# Shaping a nanobody against the chaperone SecB

The target was SecB, a protein-export chaperone from Rhodobacterales: MTDAAPPPADIQLSILAQFVRDLSFENPGAGMRIDSRPDLPVRIDANARQLPAEDGEQGIFEVSLKIDAKAVVENKNIYAASLDYVGIFRLTGAPQNMIEPILLAECPRILFPFARRVVADATRDGGYPPLLLDPVDFMALYRQRLDAVAAQRAQQAAGEPPAGQA

The starting binder was this nanobody (VHH): QVQLVESGGGLVQAGGSLRLSCAASGSTSNILSMGWYRQAPGKQRDFLAVILRFGLTLYADSVKGRFTISRDNAKNTAYLQMNSLKVEDTAVYYCAASLINSRRPSYWGQGTQVTVSS

Folding the sequences together gives this model.
Amino acid sequence: MTDAAPPPADIQLSILAQFVRDLSFENPGAGMRIDSRPDLPVRIDANARQLPAEDGEQGIFEVSLKIDAKAVVENKNIYAASLDYVGIFRLTGAPQNMIEPILLAECPRILFPFARRVVADATRDGGYPPLLLDPVDFMALYRQRLDAVAAQRAQQAAGEPPAGQA
Amino acid sequence: QVQLVESGGGLVQAGGSLRLSCAASGSTSNILSMGWYRQAPGKQRDFLAVILRFGLTLYADSVKGRFTISRDNAKNTAYLQMNSLKVEDTAVYYCAASLINSRRPSYWGQGTQVTVSS
Repeated sequence: MTDAAPPPADIQLSILAQFVRDLSFENPGAGMRIDSRPDLPVRIDANARQLPAEDGEQGIFEVSLKIDAKAVVENKNIYAASLDYVGIFRLTGAPQNMIEPILLAECPRILFPFARRVVADATRDGGYPPLLLDPVDFMALYRQRLDAVAAQRAQQAAGEPPAGQA
Repeated sequence: QVQLVESGGGLVQAGGSLRLSCAASGSTSNILSMGWYRQAPGKQRDFLAVILRFGLTLYADSVKGRFTISRDNAKNTAYLQMNSLKVEDTAVYYCAASLINSRRPSYWGQGTQVTVSS
């Protein structure tokens, strides 16, 4: 058995649409004097799913870039921003084993500058210095996810019969 | 538009090494992937390796462990390091690139000959 798919001579990736699916900003610190430098924890996650074909189109995916950012002083939330930023992408011509890395590393990289601006604007409108998210290495995040999944599968295989695998 | 120029081909003894380069010029900021392929006389073009912009690599099983693809994004250049070369590796080697938001097929170089002698 060969793992050779047809050569990826025609890998094509296009963004078809992008938008905020959900944005929330909570501001319990509004009107408070903040004299200490806050901790600014940020969590970033990306997910993708294939969308149903319409009018003969194939290779259409939804990529969701979720960002949760908080400002915390002495264990109290000063603000919390939560963003679900979505891109609709067309990806054709990629070998099967490259589809996921493109959707979960390259696509979030394309979306990130826009999501970064949404978060910066929300924090500025909340009355704070704008939070300008640092660049993210989405390939590193994707590799971390792969390592975690591989470890989980190895643990399940060692403890369960193969027929019970989800 | 992107133009690809391969270099580094030539004659090498079996067991030797060779490094191919593929320099991209033109509208290179949107390159999604760069890859290497080869075609021996009378055969179809075979996939060897591909590298995505952020460094993810994939290899054909036939060259895994012997060939390494890399890229230098500042120079818009992809490299194929070929070690432990065999006579069966004799072929014309082609570089290819795919671009983000392009309706055009992938771009191809003109090829560079690699000949491995016993």

The site on SecB combined a loop and strand running from Pro8 to Ile15 with a mostly helical surface from Pro95 to Ile110, joined by Met139 and Arg143. Much of it was hydrophobic, although target Asp10, Glu106 and Arg109 put charges among the nonpolar side chains. Residues are numbered sequentially along each chain, with no antibody numbering scheme.

All structures and outcomes here were computed, and none was confirmed by experiment. Each round made one swap in the incumbent, meaning the best design up to that point.

## Round 1: Glycine in place of Ser98

Glycine in place of Ser98 appeared inconsequential for predicted binding. The CDR3 serine had rested against target Ile11 and hydrogen-bonded to its backbone, whereas glycine only grazed that residue. Elsewhere, binder Phe54 picked up a contact with target Ala105. Either the serine contributed little or the new contact made up for it. Ser98 stayed.

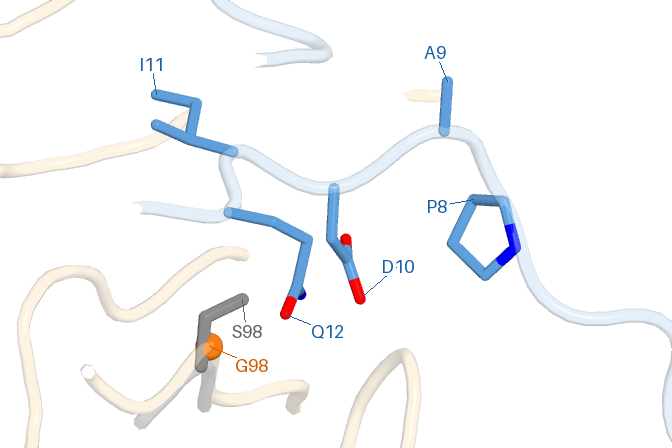
Glycine (orange) in place of binder Ser98 (gray), with target residues Pro8 to Gln12 in blue. Dashes in these pictures mark polar contacts in a single prediction; the text goes by what most predictions agree on, which may be fewer bonds.

## Round 2: Lysine in place of Arg53

Were the binder to take on lysine in place of Arg53, the expected result would be weaker binding. This CDR2 arginine had formed a salt bridge with target Glu106 while lying against target Arg109, despite their like charges. With lysine, the model found no reliable pose. Positive charge alone seemed insufficient, perhaps because arginine's flat guanidinium group can both stack and share hydrogen bonds. The swap was dropped.

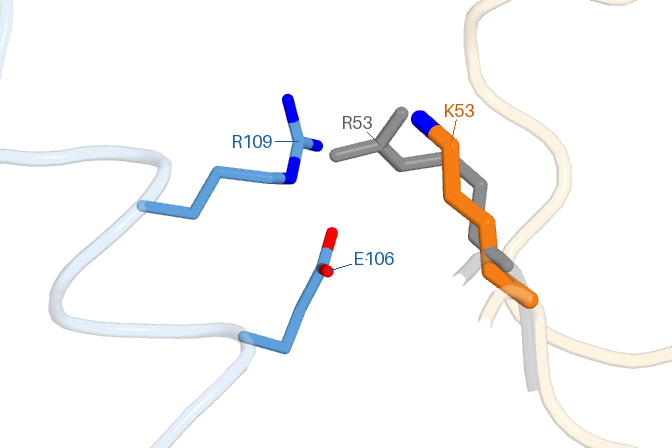
Lysine in place of binder Arg53, beside target Glu106 and Arg109.

## Round 3: Tyrosine in place of Asn101

Against SecB, the variant with tyrosine in place of Asn101 was predicted to perform worse than the incumbent. From CDR3, the asparagine had paired backbone to backbone with target Leu13 and hydrogen-bonded to the backbone of target Ile15. The tyrosine variant could not be placed with confidence. A short amide probably suited this strand edge better than a bulky ring, and Asn101 was kept.

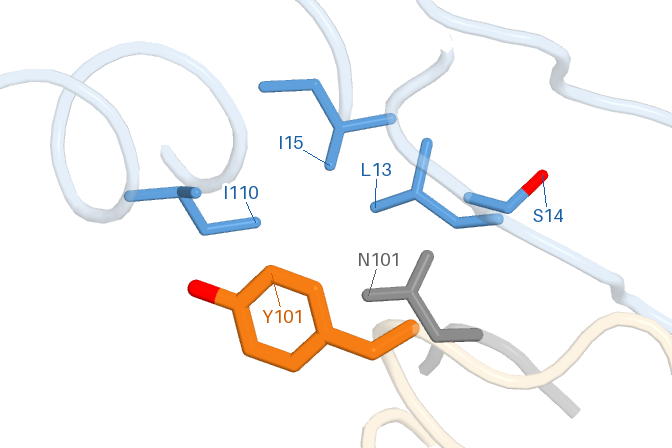
Tyrosine in place of binder Asn101, with target Leu13, Ser14, Ile15 and Ile110.

## Round 4: Tyrosine in place of Ile100

In this binder, tyrosine in place of Ile100 did not appreciably alter computed binding. The CDR3 isoleucine had touched target Ile110. Tyrosine kept that contact, reached target Leu13 and Glu106, and hydrogen-bonded to the glutamate. However, binder Leu32 lost touch with target Glu106, and binder Arg53 lost both its salt bridge and its packing against target Arg109. The gains and losses plausibly cancelled, and the incumbent stood.

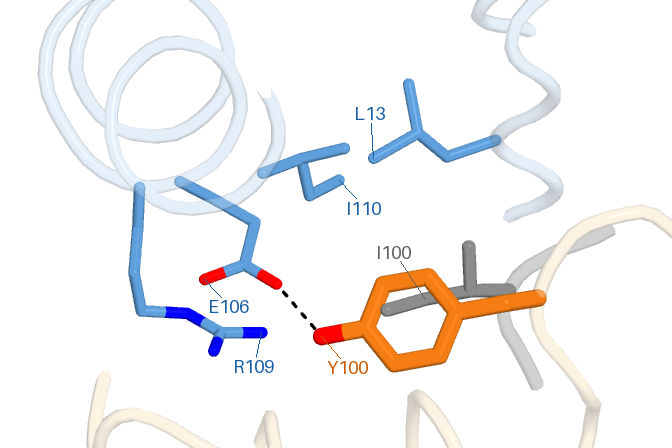
Tyrosine in place of binder Ile100, among target Leu13, Glu106, Arg109 and Ile110.

## Round 5: Isoleucine in place of Leu32

Per the model, isoleucine in place of Leu32 moved binding downward from the incumbent. The CDR1 leucine had nestled against target Ile11 and Glu106, spanning the loop and helical parts of the site. Its isomer gave no trustworthy complex. With size and hydrophobicity nearly unchanged, the likely issue was shape, since isoleucine branches closer to the backbone. Leucine remained.

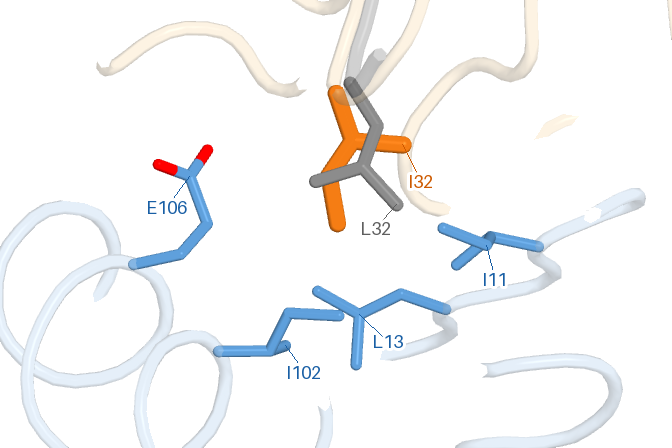
Isoleucine in place of binder Leu32, near target Ile11, Leu13, Ile102 and Glu106.

## Round 6: Tyrosine in place of Phe54

If tested, tyrosine in place of Phe54 would be expected to come out behind the incumbent. The CDR2 phenylalanine had lain against target Glu106, Arg109 and Met139. Adding a hydroxyl left the binding pose uncertain, so no new contacts could explain the loss. One possibility was that a polar group fitted poorly at the ring's tip. The swap was discarded.

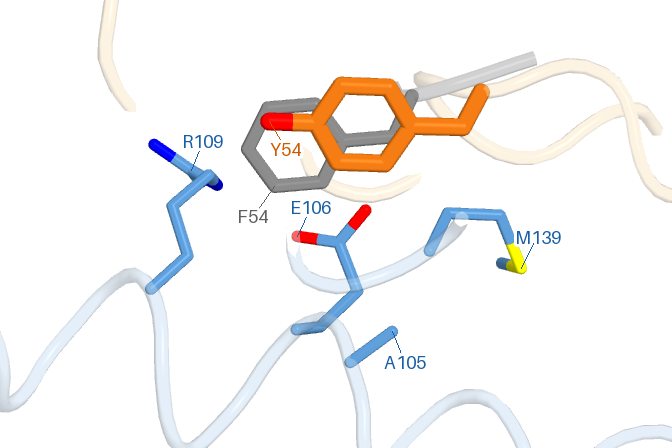
Tyrosine in place of binder Phe54, with target Ala105, Glu106, Arg109 and Met139.

## Round 7: Tryptophan in place of Leu52

Tryptophan in place of Leu52 appeared detrimental to modelled binding. This CDR2 leucine had covered target Met98 and Ile102, a hydrophobic patch on the helical surface. No convincing pose emerged with tryptophan, whose indole may have been too large for the space. The starting design remained the incumbent.

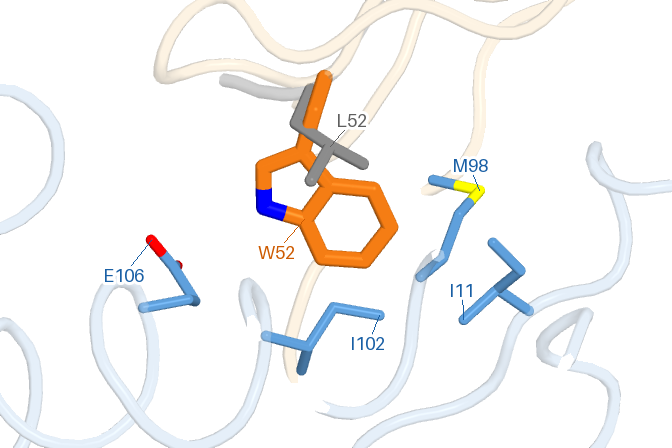
Tryptophan in place of binder Leu52, near target Ile11, Met98, Ile102 and Glu106.

## Round 8: Serine in place of Pro105

Were the binder to carry serine in place of Pro105, the predicted result would be improved binding. The CDR3 proline had only brushed target Asp10 and Gln12, and serine merely skimmed Asp10, so local contacts explained little. In the framework, binder Tyr37 gained a hydrogen bond to the backbone of target Ala9, while binder Trp108 lost contact with that alanine. Removing the rigid proline may have let the interface settle differently. Ser105 was carried forward.

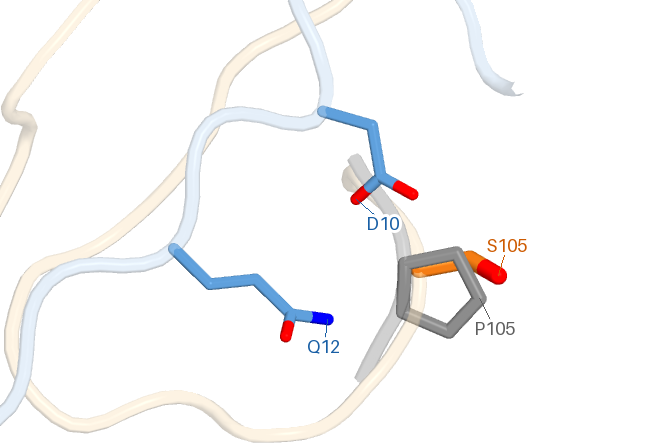
Serine in place of binder Pro105, beside target Asp10 and Gln12.

## Round 9: Tyrosine in place of Leu58

Against the target, the variant with tyrosine in place of Leu58 performed better than the incumbent in the prediction. In the incumbent, this CDR2 leucine touched target Pro95. Tyrosine held that contact and extended to target Met98, suggesting that a broader ring covered the nonpolar patch more fully. Tyr58 joined Ser105 in the incumbent.

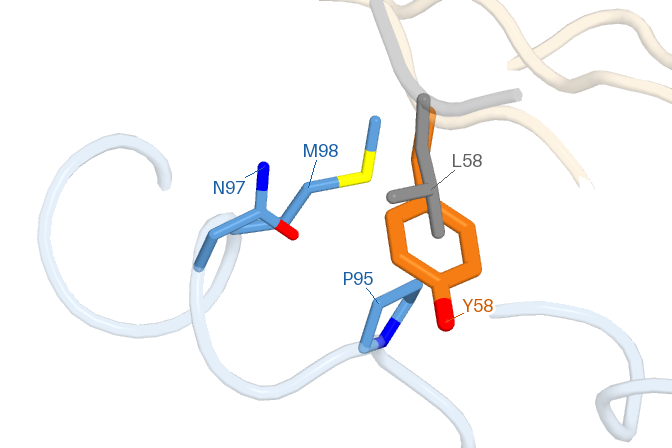
Tyrosine in place of binder Leu58, with target Pro95, Asn97 and Met98.

## Round 10: Tryptophan in place of Phe54

In this binder, tryptophan in place of Phe54 left predicted binding about the same. Phenylalanine by then sat against target Pro101, Glu106 and Met139. Tryptophan added target Ile102, and the backbone of binder Thr57 gained a hydrogen bond to target Asn97, without a net benefit. Tolerance of this larger ring suggested that tyrosine's trouble in round 6 lay in its hydroxyl more than its bulk. Phe54 stayed.

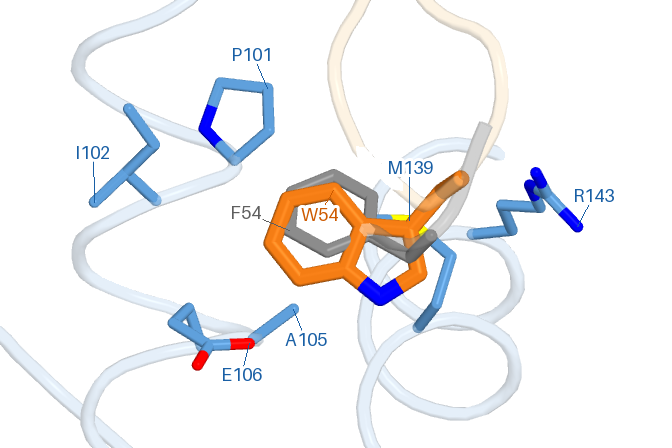
Tryptophan in place of binder Phe54, among target Pro101, Ile102, Ala105, Glu106, Met139 and Arg143.

## Round 11: Proline in place of Leu32

Per the model, proline in place of Leu32 sent binding sharply downward. Leucine had been contacting target Ile11, Leu13 and Glu106, and the proline variant had no dependable pose. Proline lacks leucine's reach and constrains the backbone, so it may have both removed packing and distorted CDR1. The incumbent was unchanged.

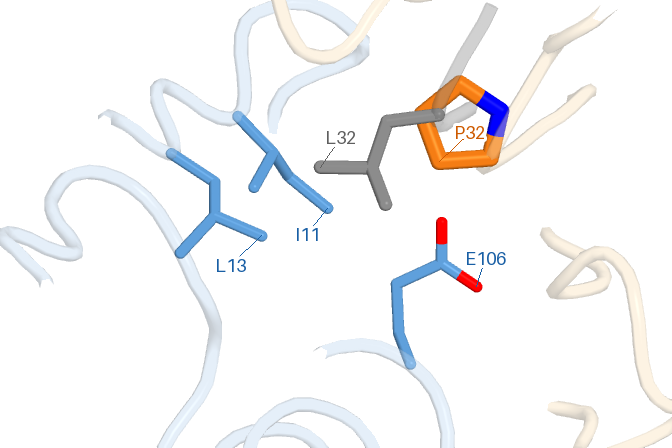
Proline in place of binder Leu32, near target Ile11, Leu13 and Glu106.

## Round 12: Leucine in place of Ser106

Put to a test, leucine in place of Ser106 would be expected to finish ahead of the incumbent. The CDR3 serine had hardly reached target Asp10, whereas leucine packed against it. Binder Ser105 also gained a hydrogen bond to that aspartate, and the backbone of binder Thr57 gained one to target Asn97, though binder Arg53 stopped packing against target Arg109. Even a charged residue offers some carbon surface, and covering it may have steadied the target loop. Leu106 was adopted.

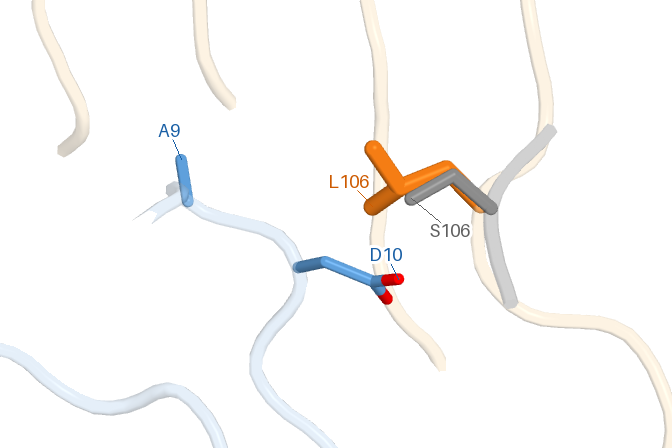
Leucine in place of binder Ser106, beside target Ala9 and Asp10.

## Round 13: Tryptophan in place of Tyr58

Tryptophan in place of Tyr58 appeared harmful to computed binding. Tyrosine at this stage rested on target Pro95, while tryptophan spread over target Pro95, Asn97 and Met98. Binder Arg53 regained its packing against target Arg109, but the hydrogen bond between binder Thr57 and target Asn97 disappeared. The larger ring may have displaced the neighboring backbone, costing more than the added contact returned. Tyr58 was retained.

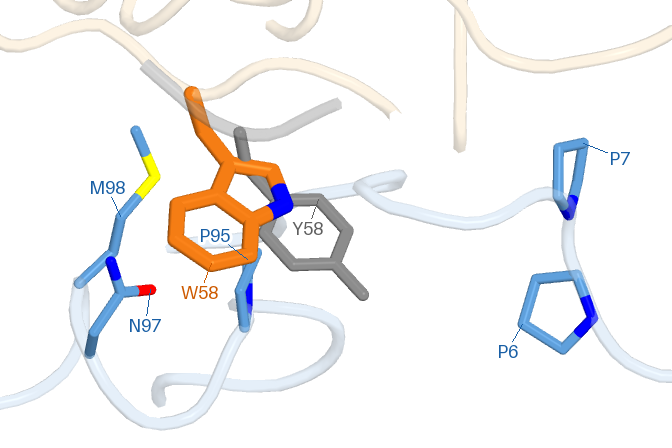
Tryptophan in place of binder Tyr58, with target Pro6, Pro7, Pro95, Asn97 and Met98.

## Round 14: Aspartate in place of Ser105

Were the binder given aspartate in place of Ser105, the modelled result would be a drop in binding. Serine had hydrogen-bonded to target Asp10 and, through its backbone, to target Gln12. Aspartate lost both bonds and brought a negative charge close to target Asp10. Repulsion and the missing bonds probably outweighed the renewed packing of binder Arg53 against target Arg109. Serine stayed.

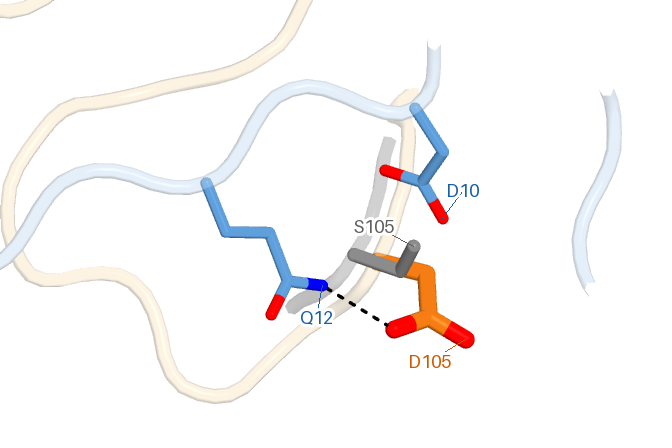
Aspartate in place of binder Ser105, beside target Asp10 and Gln12.

## Round 15: Isoleucine in place of Asn101

Against SecB, the variant with isoleucine in place of Asn101 was predicted to fare far worse than the incumbent. Backbone pairing with target Leu13 survived, and binder Arg53 again leaned on target Arg109, but the hydrogen bond to the backbone of target Ile15 gave way to simple packing. Together with round 3, this suggested that the strand edge needed a compact polar partner, even beside a hydrophobic side chain. The swap was rejected.

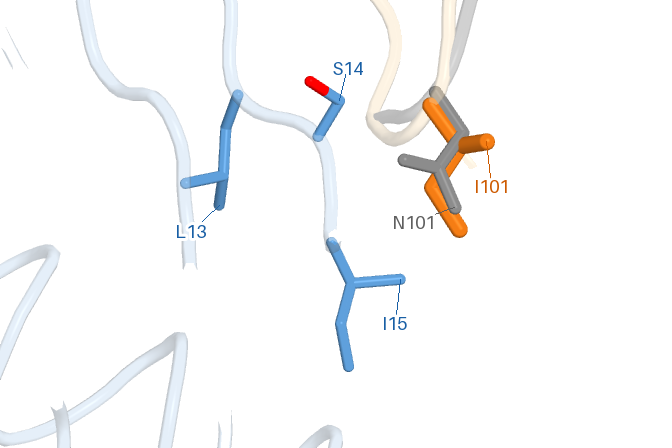
Isoleucine in place of binder Asn101, along target Leu13, Ser14 and Ile15.

## Round 16: Lysine in place of Leu32

In this binder, lysine in place of Leu32 greatly reduced predicted binding. Leucine had fitted against target Ile11, Leu13 and Glu106, and the lysine variant could not be positioned reliably. Although lysine could in principle pair with the glutamate, its charge probably sat badly beside the hydrophobic residues. Every swap tried here pointed to a need for leucine's shape and nonpolar character, and Leu32 remained.

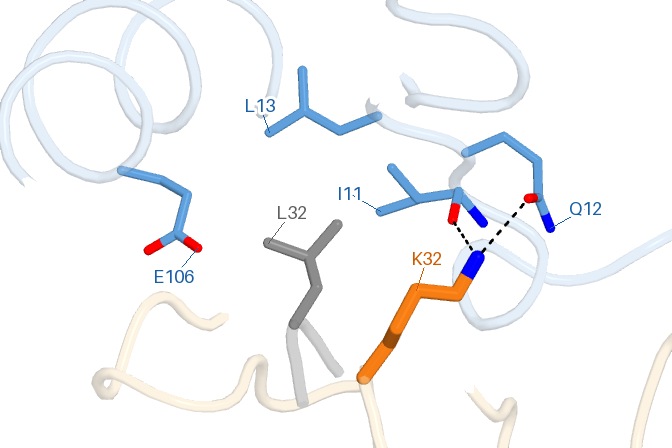
Lysine in place of binder Leu32, near target Ile11, Gln12, Leu13 and Glu106.

## Round 17: Valine in place of Ser98

Per the model, valine in place of Ser98 moved binding steeply downward. Serine had hydrogen-bonded to the backbone of target Ile11, and valine yielded no credible pose. Glycine had also lacked that bond yet was tolerated, albeit in the starting design, so crowding by the branched side chain was the likelier cause. Ser98 was kept.

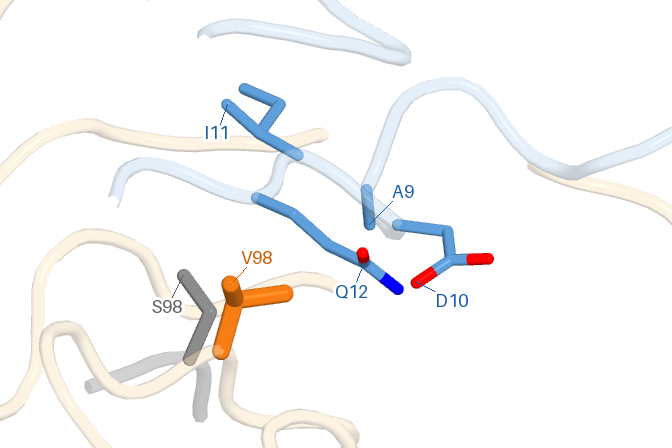
Valine in place of binder Ser98, with target Ala9, Asp10, Ile11 and Gln12.

## The final design

The best design carried tyrosine in place of Leu58, serine in place of Pro105 and leucine in place of Ser106. Its predicted binding was far better than that of the starting nanobody, although the modelled interface was only moderately confident.

Its sequence was: QVQLVESGGGLVQAGGSLRLSCAASGSTSNILSMGWYRQAPGKQRDFLAVILRFGLTYYADSVKGRFTISRDNAKNTAYLQMNSLKVEDTAVYYCAASLINSRRSLYWGQGTQVTVSS

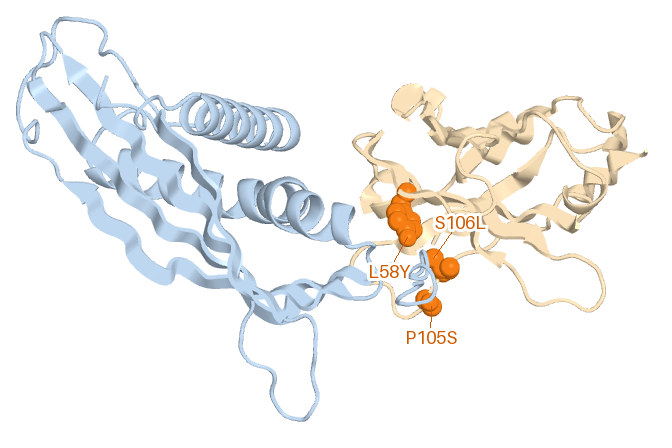
The whole final complex, with SecB in pale blue, the nanobody in pale orange and binder Tyr58, Ser105 and Leu106 as orange spheres.

## What SecB wanted from a binder

Along the target's loop and strand, the predictions favored compact hydrogen-bonding residues in CDR3. Binder Asn101 engaged the backbone of target Leu13 and Ile15, a small residue at binder position 98 sat beside target Ile11, and neutral binder Ser105 bonded to target Asp10 and Gln12. Binder Leu106 added packing against that aspartate, while framework Tyr37 held target Ala9.

Toward the helices, they favored nonpolar and aromatic side chains of matched size. Binder Leu32 bridged the two parts of the site, binder Leu52 covered target Met98 and Ile102, and binder Tyr58 lay on target Pro95. Either phenylalanine or tryptophan served at binder position 54, near target Met139. Arginine was preferred to lysine at binder position 53, opposite target Glu106.

The predictions argued most strongly against proline or lysine at binder position 32, valine at 98 and isoleucine at 101. They also disfavored isoleucine at 32, tryptophan at 52 or 58, tyrosine at 54 or 101, and a negative charge at 105 next to target Asp10. Extra contact alone was a poor guide, since larger rings at binder positions 54 and 100 touched more of SecB without improving predicted binding.